# Designing a nanobody against a CENP-V/GFA domain-containing protein

Target, a CENP-V/GFA domain-containing protein: MIKGQCLCGAIQYEYLGEIEQSILCYCQHCKLAQGSVAGWNSPLDQSKFRIVQGIKYLKEYFHTEHKARVFCMECASPIYSYRKDLAGVIRLRLGTVTEGSIPAPTEEFFTEQKPDFLDIKK

Starting nanobody, numbered sequentially rather than by an antibody scheme: QVQLVETGGGLVQPGGSLRLSCTASGFTFKDYVMNWVRQAPGKGLEWLSGIDNSAFLIYYADSVKGRFTISRDNAKNTLYLQMNSLQPDDTAVYFCAKSDGFPRDGKVSRDYFDYWGQGTQVTVSS

Predicted complex (target, then binder):
């Protein structure tokens, strides 16, 4: 079972499945939306996903008519996104997971926009 | 003062349909998950369905999936349950309840919900 929350803890969720895909997306929209070098997401079966606390703190931003990004209105943590025209799937922001296993990245998208410094060796 | 008032119950024959309504007052309706819960005679509480404040996250217990449809009208502070293909095992008192999120496993105690309606009786009998 996967558990997670926003930064302030007002929103808490559970997923009654396993994270099978760990996706890094380097597109400009993902970088802007998540304030990071990449978006880090997983498509989940919506039927196994539950907001267990803090439903009133969820706010939706519709980037297009059909695509929403959902975040905490108190602390701005992005939680998930979805498409109104793709039933049964939400895309979880894996950085909000606090309990459970997340695989190493299994897929990368828009790698031509990947910052060179992410390949730095120690 | 929080109030939840269920209406629309009654006596129906097996295979019949009913539509329940729950009118809410005394709180900001659109801030909560709204739920339908039932209690059959001599049985514990059974959570049936919940719907989030934007009607995007909607879940059903396996016992009613495909037969019951939850909906809400935030402008009218009203929660609905359309019940089709009713069977004798659906006989129960039906309650609406508000919560801050969804129940984890579809089992609920009376203490899980802050406030309840008085319930409306549904009886399915030939």
């Amino acid at each position: 079972m996967i558990k997670g929350q926003c930064l302030c803890g007002a929103i808490q969720y559970e997923y009654l499945g396993e994270i099978e895909q760990s996706i890094l997306c380097y597109c400009q929209h993902c970088k802007l939306a998540q304030g990071s070098v990449a978006g880090w997401n997983s498509p989940l079966d919506q039927s196994k996903f539950r907001i267990v606390q803090g439903i009133k703190y969820l706010k939706e931003y519709f980037h297009t008519e059909h695509k929403a990004r959902v975040f905490c209105m108190e602390c701005a943590s992005p939680i998930y996104s979805y498409r109104k025209d793709l039933a049964g799937v939400i895309r979880l922001r894996l950085g909000t997971v606090t309990e459970g296993s997340i695989p190493a990245p299994t897929e990368e998208f828009f790698t031509e926009q990947k910052p060179d410094f992410l390949d730095i060796k120690k | 003062q929080v109030q939840l008032v269920e209406t629309g119950g009654g006596l129906v024959q097996p295979g019949g349909s009913l539509r329940l309504s729950c009118t809410a007052s005394g709180f900001t309706f659109k801030d909560y998950v709204m739920n339908w819960v039932r209690q059959a005679p001599g049985k514990g509480l059974e959570w049936l369905s919940g719907i989030d404040n934007s009607a995007f996250l909607i879940y059903y217990a396996d016992s009613v999936k495909g037969r019951f449809t939850i909906s809400r009208d935030n402008a009218k502070n009203t929660l609905y349950l359309q019940m089709n293909s009713l069977q004798p095992d659906d006989t129960a008192v039906y309650f609406c309840a508000k919560s801050d999120g969804f129940p984890r496993d579809g089992k609920v105690s009376r203490d899980y919900f802050d406030y309840w309606g008085q319930g409306t009786q549904v009886t399915v009998s030939s």

All structures and outcomes here are computed by a model, and none is measured in an experiment.

## Candidate 1: D31E, N53D, R104A

Problem: The starting nanobody is the first template, the running best design. Its Asp31 rests against target Lys56, Asn53 grazes target Ile55 and Lys56, and Arg104 in CDR3 forms a salt bridge with target Glu14. What do D31E, N53D and R104A do?

Solution: Predicted affinity falls sharply, and the template stays. The model cannot place the candidate reliably, so its contacts are unknown. Alanine may leave too little side chain at 104, though either other mutation could contribute.

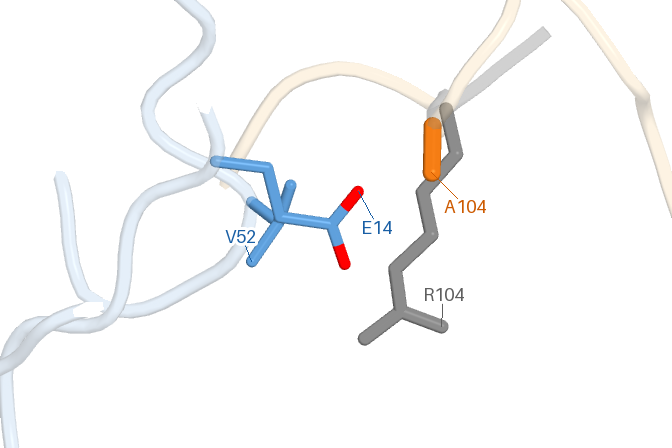
R104A beside target Glu14 and Val52, with the old side chain gray, the new one orange and target residues blue. Each close-up shows one of several predicted models, with close polar atoms joined by dashes; the discussion ignores those that don't recur across predictions.

## Candidate 2: D100S, F102H

Problem: In CDR3, Asp100 touches target Gln53 and hydrogen-bonds to Gly54 and Ile55. Binder Phe102 lies against target Arg50 and pairs backbones with Ile51. How do D100S and F102H fare?

Solution: This is expected to be a much weaker binder, with no dependable placement. Backbone bonds need a well-positioned loop, which these side chains may help to hold.

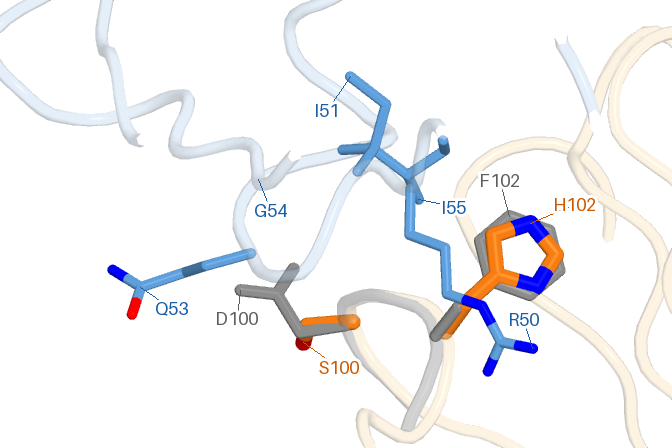
D100S and F102H with target Arg50, Ile51, Gln53, Gly54 and Ile55.

## Candidate 3: Y59F, R104L

Problem: Tyr59 in CDR2 hydrogen-bonds to the backbone of target Gln46 and Phe49 and touches Ser47 and Arg50. What happens when Y59F removes its hydroxyl and R104L replaces the partner of target Glu14?

Solution: By the model, the candidate is far less likely to bind. No convincing complex emerges. Phenylalanine cannot make the hydroxyl's bonds, a plausible cost that cannot be separated from the effect of R104L.

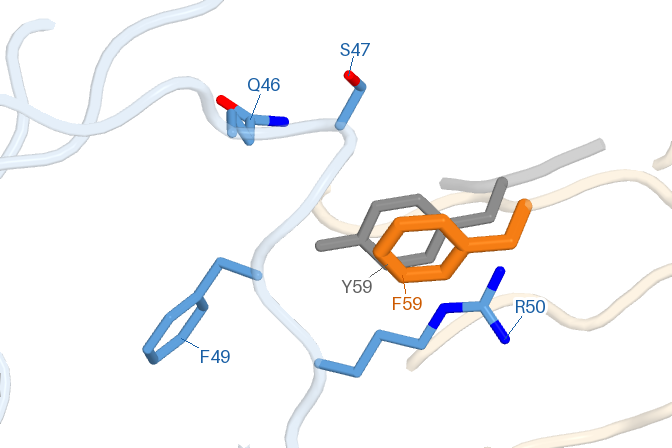
Y59F with target Gln46, Ser47, Phe49 and Arg50.

## Candidate 4: V33W, D52E, D100N

Problem: Val33 in CDR1 and Asp52 in CDR2 both contact target Ile55, while the side chain of binder Asp100 bonds to target Gly54. What follows from V33W, D52E and D100N?

Solution: Predicted binding is greatly reduced, leaving the geometry uncertain. Larger side chains may crowd the target helix at Ile55, and asparagine may be a poorer partner for Gly54.

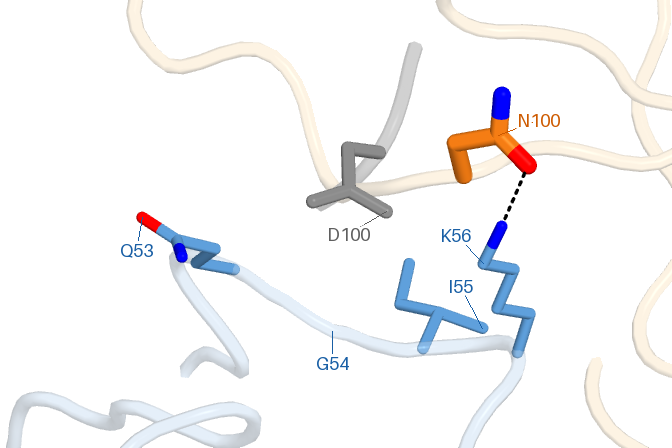
D100N with target Gln53, Gly54, Ile55 and Lys56.

## Candidate 5: D100S, P103G, R104K

Problem: Along CDR3, Asp100 bonds to target Gly54 and Ile55, Pro103 brushes target Arg50, and Arg104 pairs with target Glu14. How does the design respond to D100S, P103G and R104K?

Solution: Predicted affinity falls steeply, and no trustworthy arrangement appears. Lysine keeps the positive charge, but shortening residue 100 and trading rigid proline for flexible glycine could loosen the loop.

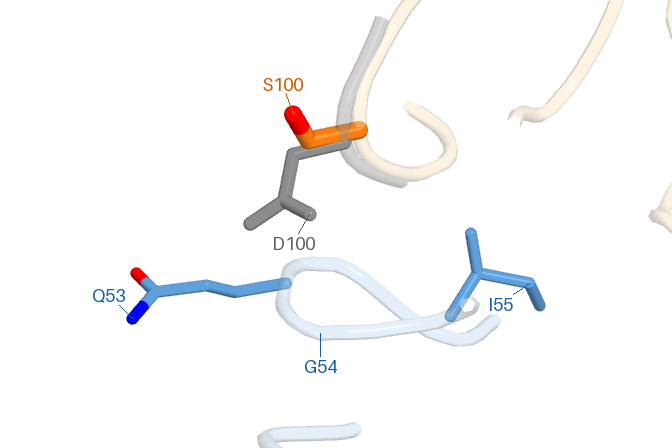
D100S with target Gln53, Gly54 and Ile55.

## Candidate 6: V33Y, D52M, N53Y

Problem: Binder Val33 and Asp52 sit against target Ile55, which binder Asn53 only skims, along with target Lys56. What comes of V33Y, D52M and N53Y?

Solution: A much weaker binder is expected. The model settles on no clear complex. All the new side chains are larger, which suggests limited room around Ile55.

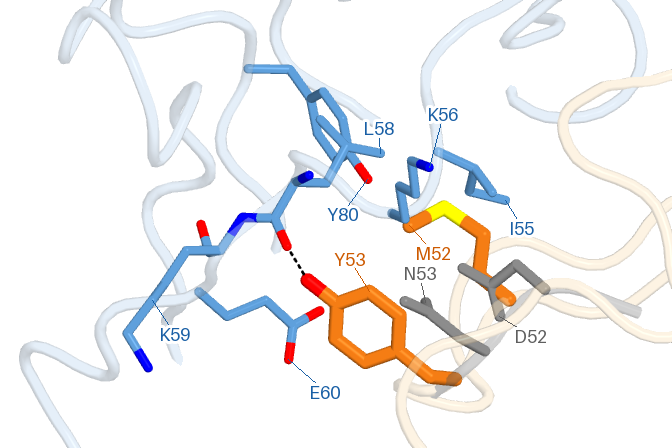
N53Y and D52M near target Ile55, Lys56, Glu60 and Tyr80.

## Candidate 7: F56R, D100L

Problem: Phe56 in CDR2 contacts target Gln46, Tyr82 and Ile90, and binder Asp100 lies along target Gln53 to Ile55. What is the effect of F56R and D100L?

Solution: Binding becomes far less likely, by the model, and contacts cannot be assigned. Leucine's side chain cannot hydrogen-bond to Gly54, and arginine may suit the partly nonpolar patch poorly.

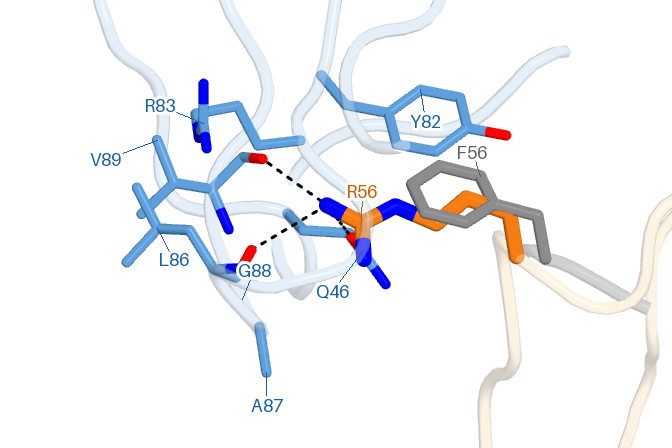
F56R near target Gln46, Tyr82 and Arg83.

## Candidate 8: F56Q, G106T, D111G

Problem: Binder Phe56 bonds through its backbone to target Gln46 and leans on Tyr82 and Ile90. Gly106 and Asp111 in CDR3 make no lasting target contact. How do F56Q, G106T and D111G compare with the template?

Solution: Predicted affinity rises, and this candidate becomes the template. Gln56 keeps the backbone bond and the Tyr82 contact, adding hydrogen bonds to target Gln46 and Tyr80. Its amide plausibly satisfies polar groups that a phenyl ring cannot, although the CDR3 mutations, still without steady contacts, may help indirectly.

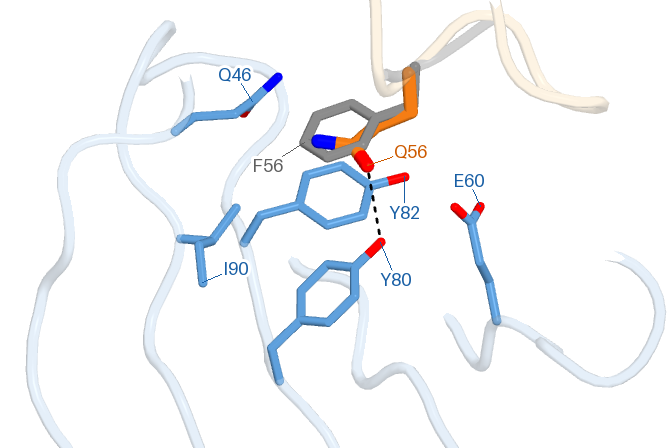
F56Q with target Gln46, Tyr80, Tyr82 and Ile90.

## Candidate 9: D52I, L57Q, R104Y

Problem: Binder Asp52, Leu57 and Arg104 contact target Ile55, Gln46 and Glu14, respectively. What do D52I, L57Q and R104Y bring?

Solution: Predicted binding is strongly reduced, with no reliable structure to inspect. Branching at 52, lost nonpolar packing at 57 or a rigid ring at 104 could each be responsible.

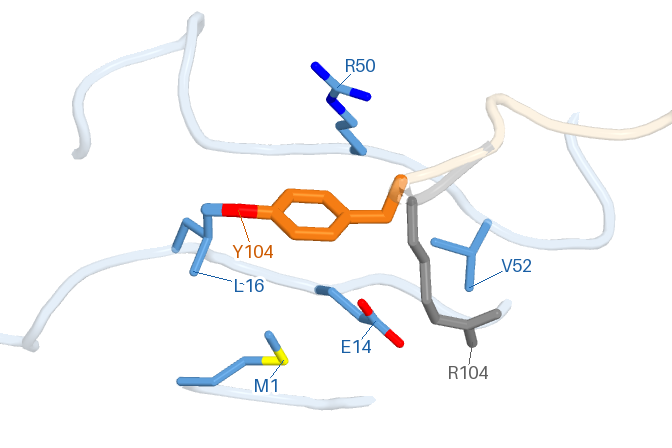
R104Y with target Glu14, Leu16, Arg50 and Val52.

## Candidate 10: Q56F, Y59D, F102I

Problem: Binder Gln56 bonds to target Gln46 and Tyr80, Tyr59 to the target backbone at Gln46 and Phe49, and Phe102 to that of Ile51. Where do Q56F, Y59D and F102I lead?

Solution: The candidate is expected to be a far weaker binder, and its position is unresolved. The starting design accommodates Phe56, so suspicion falls more on the other mutations. Aspartate is probably too short to replace tyrosine's bonds.

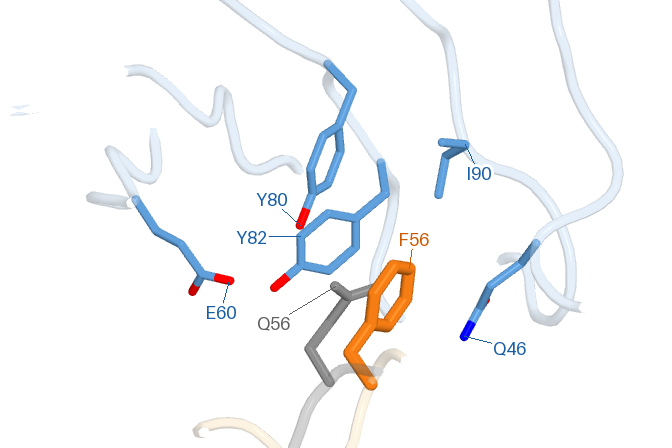
Q56F with target Gln46, Tyr80, Tyr82 and Ile90.

## Candidate 11: D52S, S54G, R104I

Problem: In CDR2, Asp52 touches target Ile55 and Ser54 just reaches target Glu60. Binder Arg104 has its salt bridge to target Glu14. What results from D52S, S54G and R104I?

Solution: Predicted binding is improved, and these mutations join the template. Ser52 still touches Ile55, while Gly54 has no steady contact. Ile104 lies against target Glu14, Leu16, Arg50 and Val52, so the salt bridge is dispensable here. These strand residues offer nonpolar surface, including the carbon stems of the charged side chains, which may suit isoleucine. The smaller CDR2 residues may also contribute.

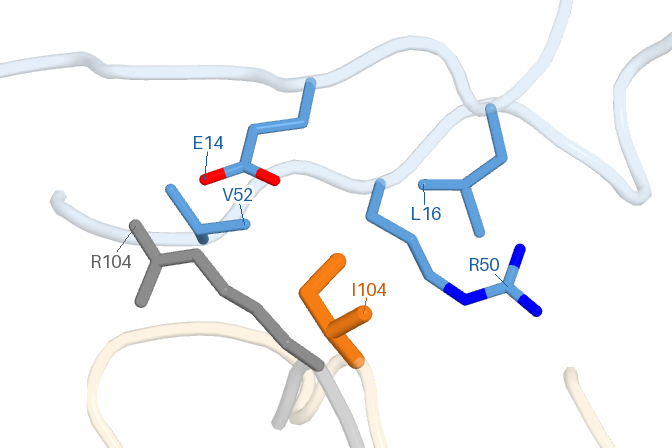
R104I with target Glu14, Leu16, Arg50 and Val52.

## Candidate 12: Y32W, N53M, S99V

Problem: Binder Tyr32, Asn53 and Ser99, one from each CDR, all lightly touch target Ile55. How do Y32W, N53M and S99V affect the design?

Solution: Predicted affinity falls a long way, and the model finds no firm placement. Even lightly contacting positions may lack room for extra bulk, or may help shape the loops.

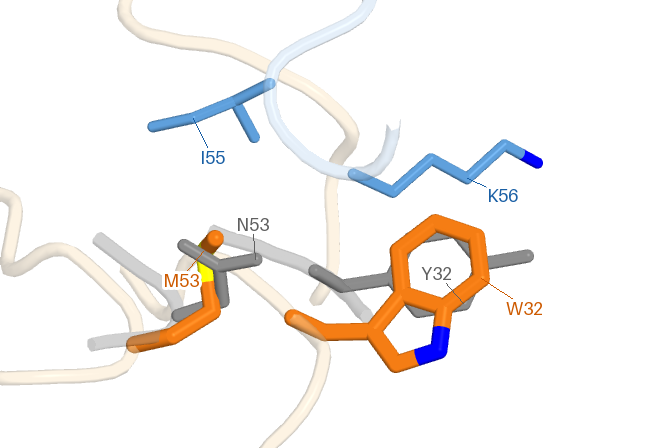
N53M and Y32W with target Ile55 and Lys56.

## Candidate 13: D100R, G101A

Problem: Binder Asp100 bonds to target Gly54 and Ile55, and its neighbour Gly101 skims target Ile51, Val52 and Gln53. What happens with D100R and G101A?

Solution: The model makes this candidate much less likely to bind and cannot position it with confidence. Arginine reverses the charge and removes a hydrogen-bond acceptor, while alanine restricts the backbone. Either could disturb the pairing with the target.

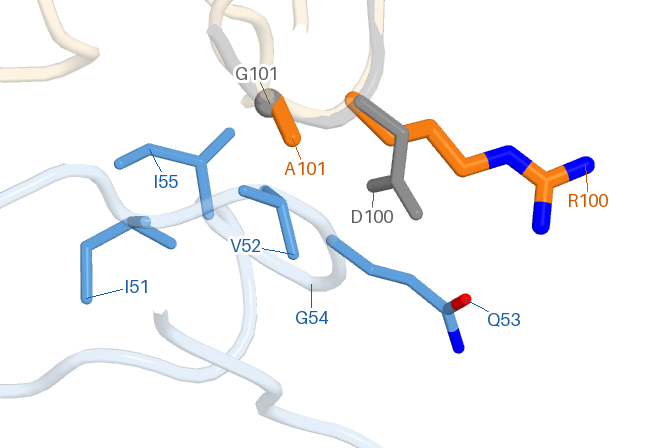
D100R and G101A laid onto the template's pose, beside target Ile51 through Ile55.

## Candidate 14: Q56F, G111D

Problem: Binder Gln56 now bonds to target Gln46 and Tyr80 and rests on Tyr80 and Tyr82. Binder Gly111 has no stable target contact. What if Q56F and G111D restore the starting residues?

Solution: A weaker binder is expected, so the template stands. Phe56 regains its packing with Gln46 and Ile90 but loses Tyr80, and Asp111 finds no steady partner. This supports a role for the Tyr80 hydrogen bond without excluding an indirect effect at 111.

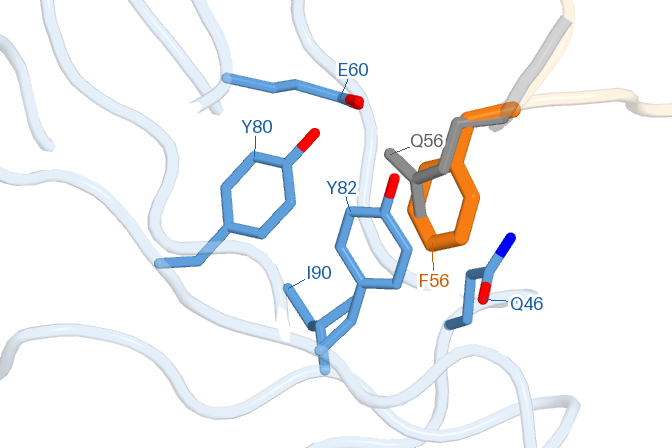
Q56F among target Gln46, Glu60, Tyr80, Tyr82 and Ile90.

## Candidate 15: K30N, D105T

Problem: Neither Lys30 in CDR1 nor Asp105 in CDR3 consistently touches the target. What do K30N and D105T change?

Solution: This is expected to be a stronger binder, and it becomes the template. Neither new residue makes a steady contact, and binder Ile104 loses touch with target Val52. The contacts do not explain the gain.

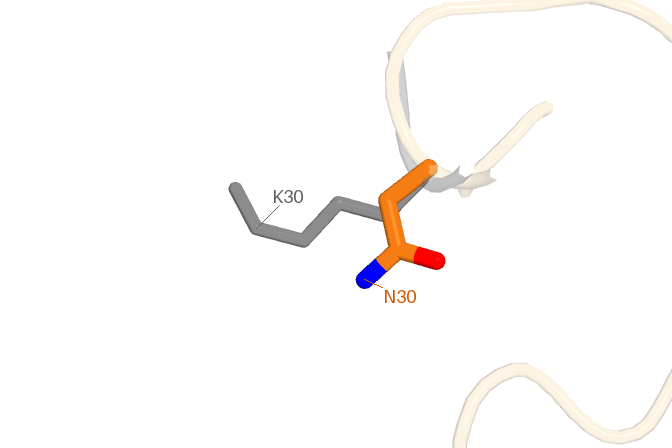
K30N, with no target residue close enough to draw.

## Candidate 16: G101R, I104V, Y112F

Problem: In CDR3, Gly101 grazes target Ile51 to Gln53, Ile104 rests on target Glu14 and Arg50, and Tyr112 brushes target Val52. How do G101R, I104V and Y112F fare?

Solution: Predicted binding is greatly reduced. Val104 and Phe112 have no steady contacts, and binder Ser52 leaves target Ile55. Binder Arg101, Asn53 and Leu57 gain contacts with target Val52, Ile55 and Phe49, respectively, but these apparently do not compensate. Valine may be too short, or arginine may shift the interface.

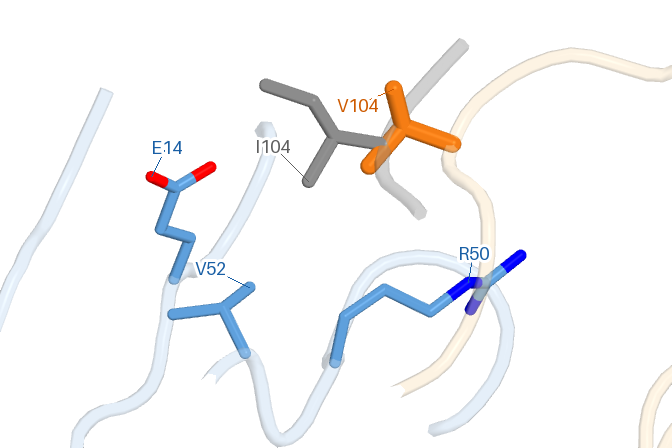
I104V with target Glu14, Arg50 and Val52.

## Candidate 17: Q56M, Y59W, I104W

Problem: Binder Gln56 bonds to target Tyr80, Tyr59 bonds to the target backbone, and Ile104 meets target Glu14 and Arg50. What do Q56M, Y59W and I104W do?

Solution: Predicted affinity falls heavily, and no credible complex results. Losing both the amide and the hydroxyl probably costs hydrogen bonds, and the tryptophans may be too large.

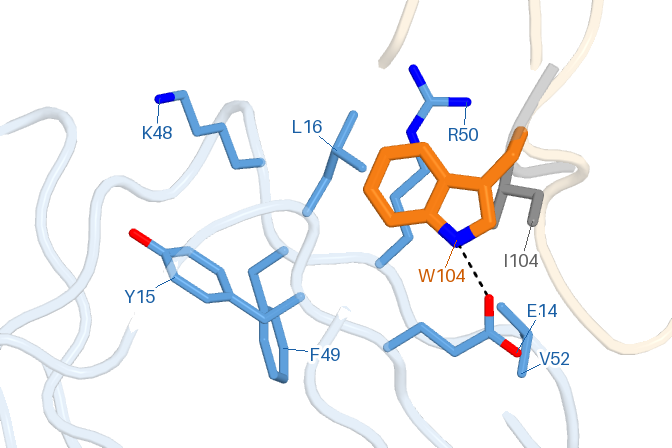
I104W near target Glu14, Leu16, Arg50 and Val52.

## Candidate 18: Y32W, Q56V, I104N

Problem: Binder Tyr32 skims target Ile55, Gln56 engages target Gln46, Tyr80 and Tyr82, and Ile104 touches target Glu14 and Arg50. What follows from Y32W, Q56V and I104N?

Solution: By the model, this candidate is less likely to bind, and the template is kept. Trp32 still skims Ile55, Asn104 hydrogen-bonds to Glu14 and touches Arg50, and Val56 retains only Tyr82. Binder Tyr59 also loses its bond to Gln46, and binder Phe102 its packing against target Ile51. The lost CDR2 bonds may outweigh the new one.

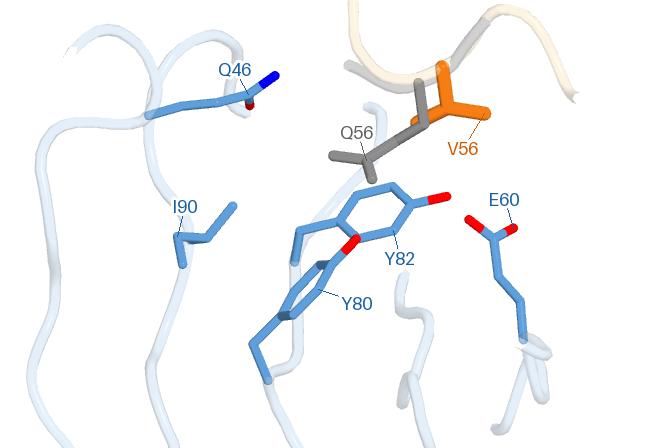
Q56V with target Gln46, Tyr80, Tyr82 and Ile90.

## The final design

Candidate 15 is the best overall, carrying K30N, D52S, S54G, F56Q, R104I, D105T, G106T and D111G. It is expected to be a much stronger binder than the starting nanobody, although confidence in its modelled interface is moderate.

Final sequence: QVQLVETGGGLVQPGGSLRLSCTASGFTFNDYVMNWVRQAPGKGLEWLSGISNGAQLIYYADSVKGRFTISRDNAKNTLYLQMNSLQPDDTAVYFCAKSDGFPITTKVSRGYFDYWGQGTQVTVSS

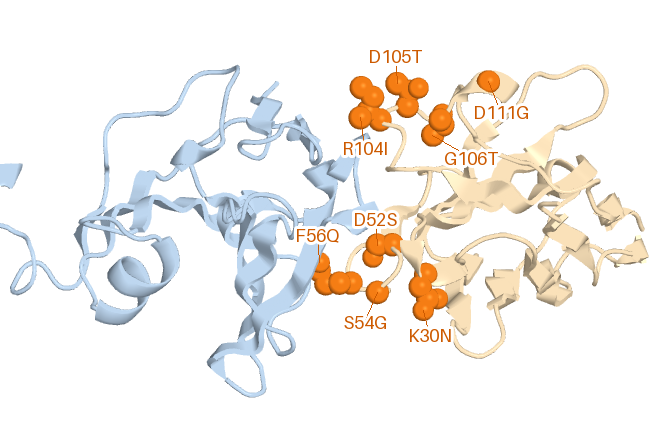
The final complex, with the target pale blue, the binder pale orange and side chains that differ from the start as orange spheres.

## What this target wants from a binder

The predictions favor hydrogen bonds to the target backbone between Gln46 and Ile55, supplied by binder Tyr59, Asp100 and Phe102. That suggests keeping a hydroxyl-bearing ring at 59, a short acidic side chain at 100 and a nonpolar ring at 102. Every candidate altering one of these has far lower predicted affinity, though always alongside other mutations.

Around that core, the predictions favor an amide at binder position 56 to reach target Tyr80, and isoleucine at 104 against target Glu14 and Arg50. Compact Val33 and Ser52 suit target Ile55, while binder Asp31 and Leu57 rest on target Lys56 and Gln46, respectively.

The predictions argue against adding bulk around target Ile55, replacing binder Gly101, or giving up the hydrogen-bonding groups at binder positions 56, 59 and 100.